Engineering a nanobody against an Enterobacteriaceae adhesin

The target was an adhesin from Enterobacteriaceae. Its binding site was a surface of beta strands and neighbouring loops, with a mixture of hydrophobic and polar side chains.

Target sequence: MKKIVLGLTLLASAFNVMAIGHCDKVIVEDSILNTGEITSQGVSKYPLEFLENGNLMMIKMHGVNFDFQTSPVRNDKWKEGDKMQMRTGLIETSEASNQLIYIKDGETYSGIQMVIKVSGKQRSLMGVDCVVDSE

Starting nanobody sequence: QVQLVESGGGSVQAGGSLRLSCAASGYTLSILAIAWFRQAPGKGDERVAVIGRYSGKTNYADSVKGRFTISQDNAKNTVYLQMNSLKPEDTALYYCASLRLTLSASFEINWGQGTQVTVSS

Co-folded model of the target and the binder:
Amino acid sequence: MKKIVLGLTLLASAFNVMAIGHCDKVIVEDSILNTGEITSQGVSKYPLEFLENGNLMMIKMHGVNFDFQTSPVRNDKWKEGDKMQMRTGLIETSEASNQLIYIKDGETYSGIQMVIKVSGKQRSLMGVDCVVDSE
Amino acid sequence: QVQLVESGGGSVQAGGSLRLSCAASGYTLSILAIAWFRQAPGKGDERVAVIGRYSGKTNYADSVKGRFTISQDNAKNTVYLQMNSLKPEDTALYYCASLRLTLSASFEINWGQGTQVTVSS
């Protein structure tokens, strides 16, 4: 039995509030950080995989993991009182800034965007067409 | 960086129909949802319908369920609001808004200027 598969099933409290899913369509945009000049746009060959558990949002993209601590984003203008939740997260290292924002509408993830900023460049990876896995 | 232009408003008798259009231009790939709002005189804004660009999921205010239909044509970057069985209380400025994610781990709402709908009895 491979130990890697057990990571999602070992935390008993996570099963009741945890959402595991993926986005098969990931829109990729590269730009120059200081000018905003877009240098490429396309669609990734690889899905964005995610696990949400409370204030934790774990993103896996092409074998790279990002473990975000998240907090809510408030905006009364789109709609207070809807089931729509927007959450953001940030991981800073000496080499890179990794930013997350995503929209959850009820149990649907309408968009999951990660922006990676390294060496004067930025890459936006926006997962759309996202589904929650039934396991 | 997103611009929204509404069209199709006008005057109609109660029981009639109108179709509104919301054409999006600019940086449209990052738009996740487009909604129709309305503002009647002396009332706050009401979100009457929303459609997810990629999911196609729709949601309607109770006041318009069964009478209004939101749809999209992504090849034209256009969202429509078909309004049937119109009532005088549907008289309002109708405007669309887009929700998109930004490169600063935030979101942006872009608002159209609106198109007037007047329903006379």

All structures and binding effects described here were predicted by computation, and none was measured in a laboratory. Residues are numbered sequentially along each chain, without an antibody numbering scheme. Each mutant carried one edit to the nanobody and was compared with the baseline, the best design up to that point. Only edits that improved on the baseline were carried forward.

The first mutant changed S to D at position 106 in CDR3, where the serine only grazed target I101. Predicted binding was essentially unchanged. The aspartate formed a salt bridge with target R74, but losses elsewhere, including a hydrogen bond to target E29, may have offset it.

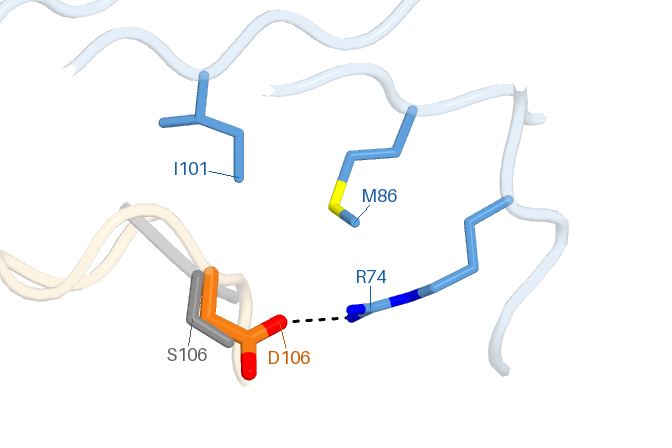
S to D at position 106, with the old side chain in gray, the new one in orange and target R74, M86 and I101 in blue. Here and below, any dashes link polar atoms that lie close in one sampled model; the text goes by what most predictions agree on, which may be fewer bonds.

In CDR1, Y to N at position 27 replaced a tyrosine that hydrogen-bonded to target E29. The modelled interaction got weaker. Asparagine made only glancing contact with target E29 and Q41, probably being too short to keep the bond.

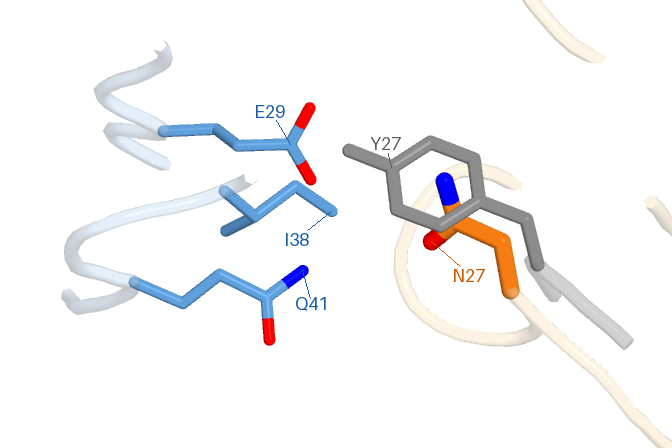
Y to N at position 27, with target E29, I38 and Q41.

S to G at position 106 removed the side chain that brushed target I101. This was predicted to diminish binding sharply, and no reliable bound arrangement emerged. Since aspartate had been tolerated, glycine may have made the loop too flexible.

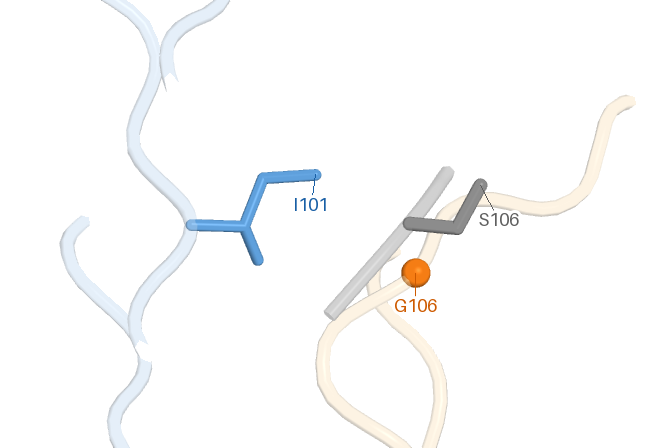
S to G at position 106, beside target I101.

Also in CDR3, S to Y at position 98 enlarged a residue that lightly touched target W78. The result was a large predicted loss. Tyrosine touched W78 just as lightly, and the loop gained contacts elsewhere, so the contacts did not explain the result.

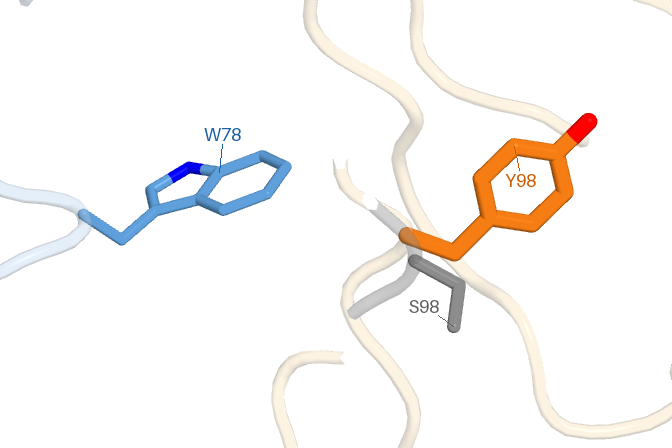
S to Y at position 98, beside target W78.

The same serine at the edge of target W78 was then trimmed, S to G at position 98. The modelled interaction became much weaker. Glycine had no lasting target contact, although other loop residues gained some. With larger and smaller replacements both costly, serine probably supported the shape of CDR3.

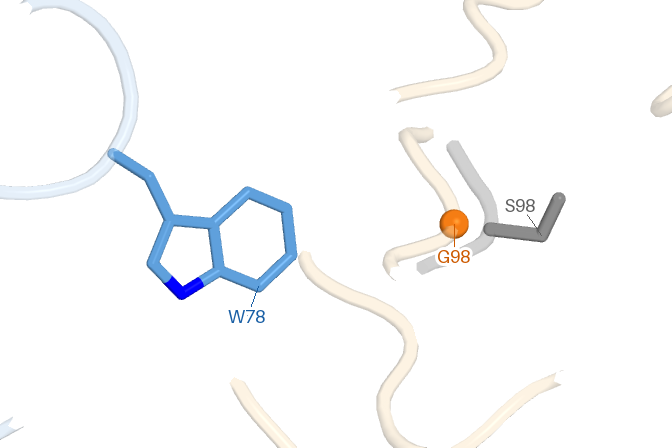
S to G at position 98, beside target W78.

L to F at position 101 altered a CDR3 leucine that lay against target I101, I103 and Q113. The edit was predicted to boost binding and entered the baseline. Phenylalanine kept those partners and added target Y102, G111, I112 and M126, while the backbone of nanobody T102 gained a hydrogen bond to target Q113. The broad ring probably covered the strands more fully, outweighing a lost hydrogen bond to target E29.

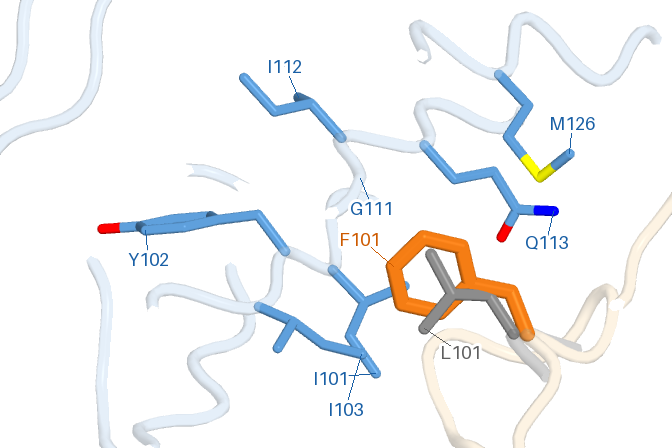
L to F at position 101, with target I101, Y102, I103, G111, I112, Q113 and M126.

L to N at position 103 changed a residue that rested on target Q122 and hydrogen-bonded through its backbone to target K117. Predicted binding held level. Asparagine stayed against Q122 and hydrogen-bonded to target Q113 instead, apparently an even exchange.

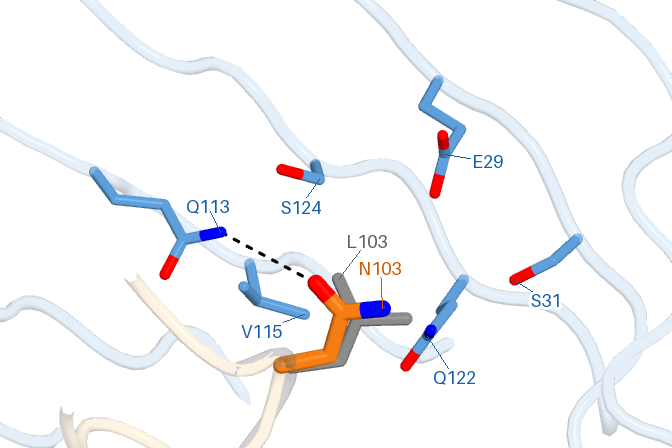
L to N at position 103, with target Q113, V115 and Q122.

In CDR2, Y to R at position 54 replaced a ring lying on target I27 and V128. A large predicted loss followed. Arginine contacted target K25 and V128 but left I27, and the backbone bond to target K117 disappeared. A flexible, positive side chain beside a lysine was probably a poor substitute for a flat ring.

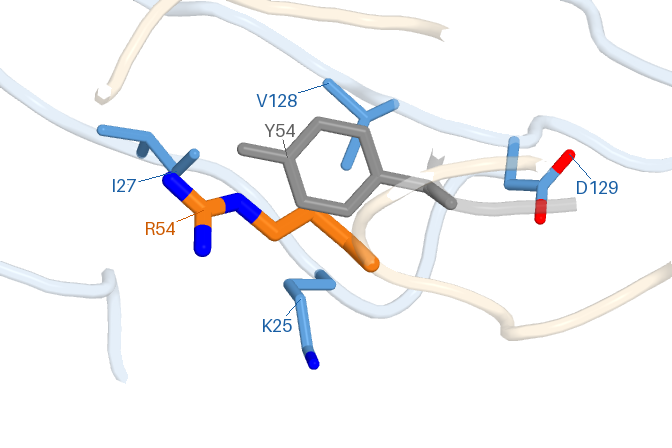
Y to R at position 54, with target K25, I27, V128 and D129.

F to V at position 101 exchanged the ring covering the patch around target I103, Q113 and M126 for a small, branched side chain. This was predicted to weaken binding greatly. The nanobody could not be placed with confidence, perhaps because valine was too short to cover the patch.

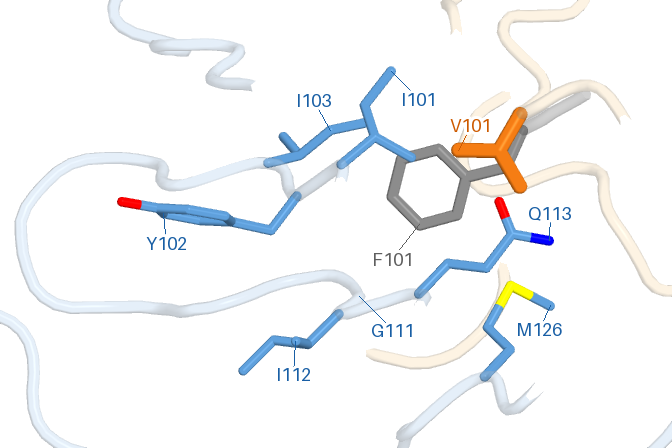
F to V at position 101, with target I101, I103, Q113 and M126.

K to F at position 57 replaced a CDR2 lysine that hydrogen-bonded to target T108. The modelled interaction stayed about as strong. Phenylalanine settled against target D105, suggesting that the hydrogen bond was replaceable.

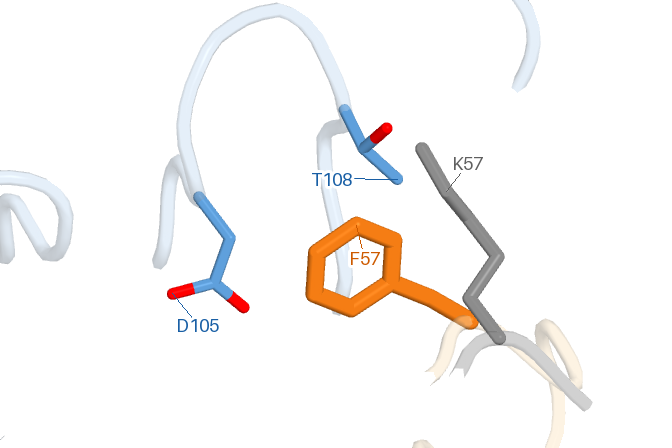
K to F at position 57, with target D105 and T108.

S to N at position 106 revisited the serine that grazed target I101. There was no clear predicted gain or loss. Asparagine only skimmed target R74 and I101, consistent with a position that contributed little direct contact.

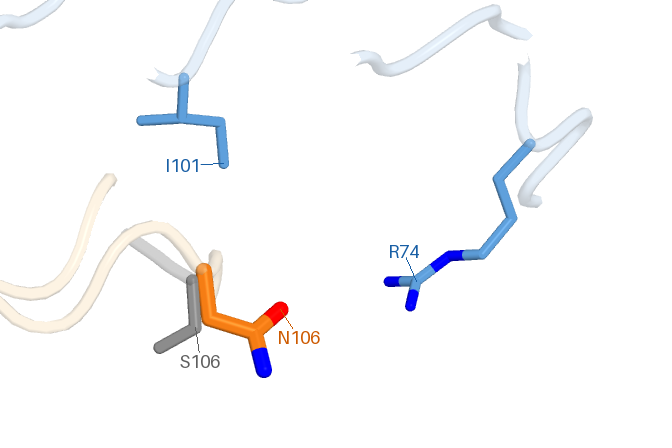
S to N at position 106, with target R74 and I101.

F to Y at position 107 added a hydroxyl to a CDR3 ring that contacted target V73, D76 and M86. The modelled interaction got stronger, and this mutant became the baseline. Tyrosine hydrogen-bonded to target D76 and lay against D76, M84, M86 and I103, while nanobody D45 gained a salt bridge with target K79. That bridge had also appeared in neutral mutants, so the likelier cause was tyrosine's fit to both an acidic group and a hydrophobic surface.

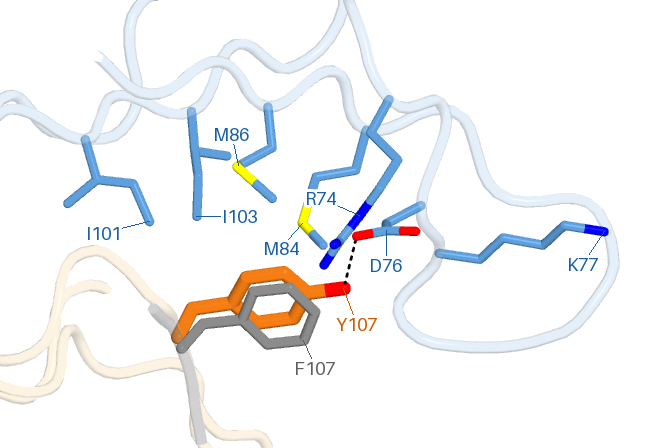
F to Y at position 107, with target D76, M84, M86 and I103.

Y to L at position 54 replaced the tyrosine that now touched target K25, I27 and V128. Predicted binding fell steeply. Leucine kept I27 and V128 but lost K25, and nanobody Y107 lost contact with target I103. Taken with the arginine result, this suggested a need for tyrosine's broad ring that hydrophobicity alone could not meet.

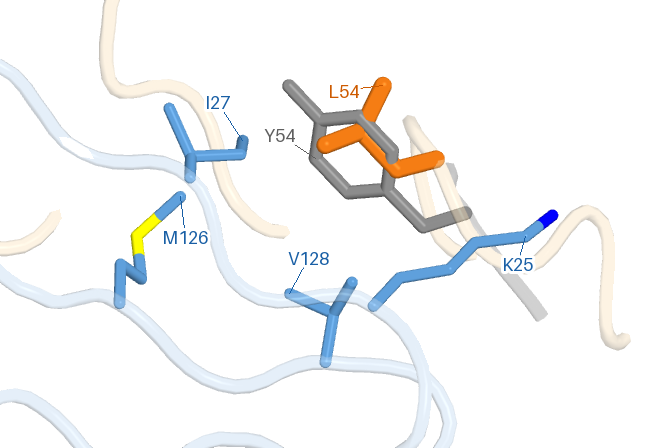
Y to L at position 54, with target K25, I27, M126 and V128.

L to I at position 29 reshaped a CDR1 side chain resting on target Q41. The predicted effect was negligible. Isoleucine also reached target I27, and the hydrogen bond to target E29 returned, showing that added contacts need not bring a predicted gain.

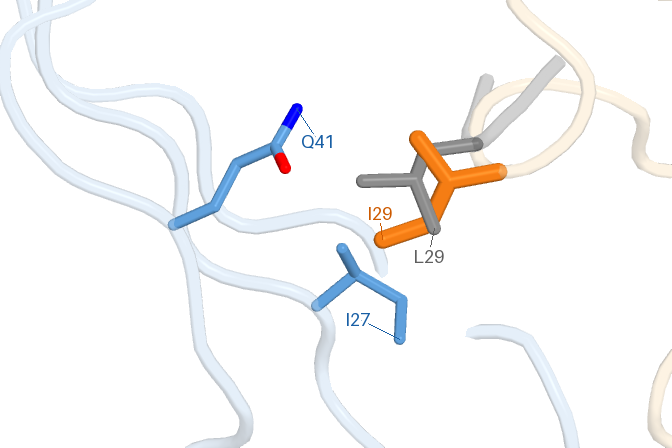
L to I at position 29, with target I27 and Q41.

G to H at position 52 introduced a side chain where CDR2 had made no consistent target contact. The edit was predicted to strengthen binding and was carried forward. Histidine lay against target T108 and S110 and hydrogen-bonded to the latter. Nanobody K57 gained a hydrogen bond to the backbone of target C130, and nanobody Y27 regained its bond to target E29. The polar ring probably filled unused space beside the target's hydroxyl groups.

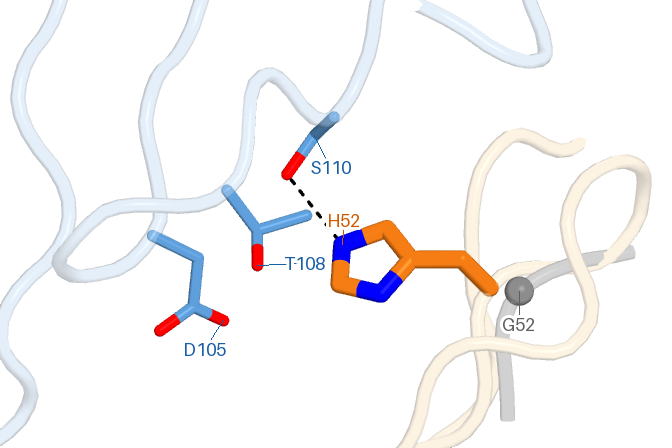
G to H at position 52, with target D105, T108 and S110.

A to Y at position 33 enlarged a CDR1 residue in contact with target W78. Modelled binding remained much the same. Tyrosine added contact with target M84 and hydrogen bonds to target D105 and S110. However, nanobody R47 lost its salt bridge to that aspartate and nanobody H52 shifted its bond to that serine's backbone, so tyrosine may have competed for partners already engaged.

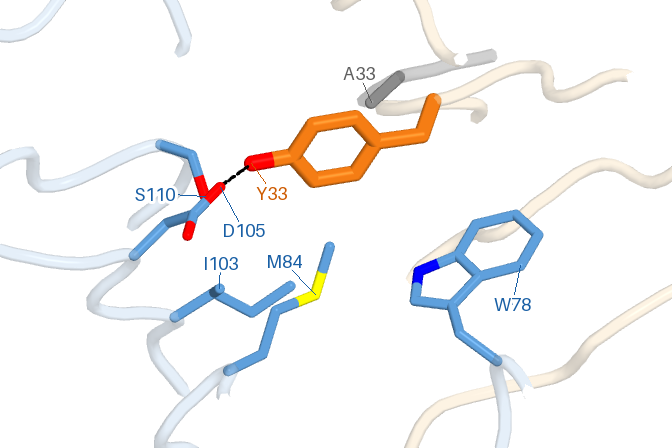
A to Y at position 33, with target W78, M84, D105 and S110.

F to L at position 101 restored the original residue in place of the ring spanning target I101, I103, G111, I112, Q113 and M126. The reversal brought a predicted loss. Leucine gave up target G111, I112 and M126, supporting the idea that wide coverage mattered here.

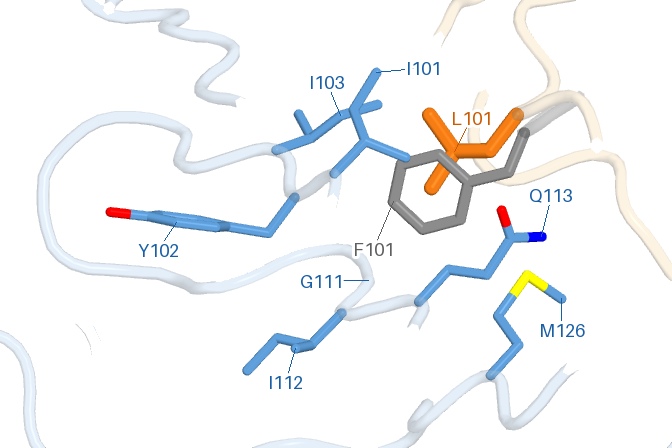
F to L at position 101, with target I101, I103, G111, I112, Q113 and M126.

Y to L at position 107 replaced the tyrosine that bonded to target D76 and touched target M84, M86 and I103. This was predicted to diminish binding. Leucine contacted target K77, M86, I101 and I103 but lost D76 and M84, probably because it lacked both the hydroxyl and the reach.

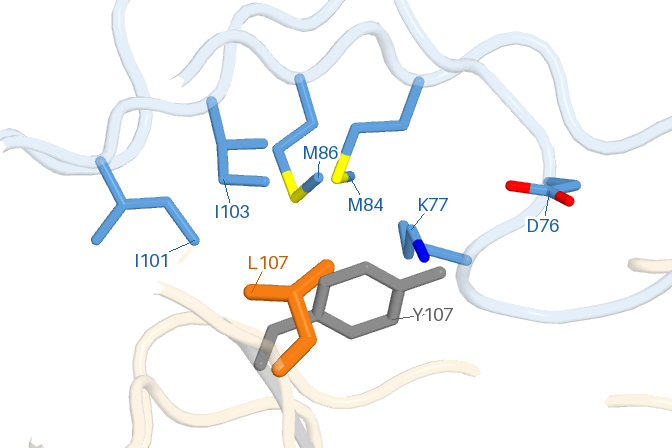
Y to L at position 107, with target D76, K77, M84, M86, I101 and I103.

The best design combined L to F at position 101, F to Y at position 107 and G to H at position 52. It was predicted to bind far more strongly than the starting nanobody, and its interface was modelled with confidence.

Final nanobody sequence: QVQLVESGGGSVQAGGSLRLSCAASGYTLSILAIAWFRQAPGKGDERVAVIHRYSGKTNYADSVKGRFTISQDNAKNTVYLQMNSLKPEDTALYYCASLRFTLSASYEINWGQGTQVTVSS

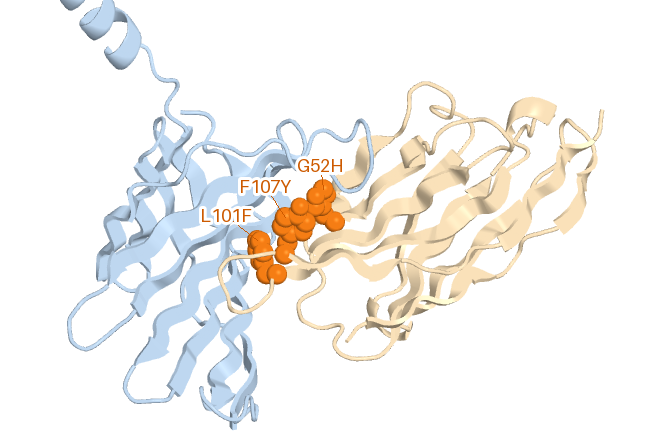
The final complex, with the target in pale blue, the nanobody in pale orange and the side chains that differ from the start as orange spheres.

Against this adhesin, the predictions favored aromatic rings on the strand surface: nanobody F101 over target I101, I103 and M126, and nanobody Y54 over target K25, I27 and V128. Beside polar groups they favored rings that could hydrogen-bond, with nanobody Y107, H52 and Y27 meeting target D76, S110 and E29, respectively. Nanobody F37, L99, I109 and W111 surrounded target W78, and nanobody D45 and R47 supplied salt bridges, although these positions were never edited.

Nanobody positions 29, 33, 57 and 103 accepted the replacements tried without a predicted gain, and position 106 accepted small polar residues. The predictions favored keeping serine at 98, avoiding glycine at 106, and avoiding non-aromatic side chains at 27, 54, 101 and 107.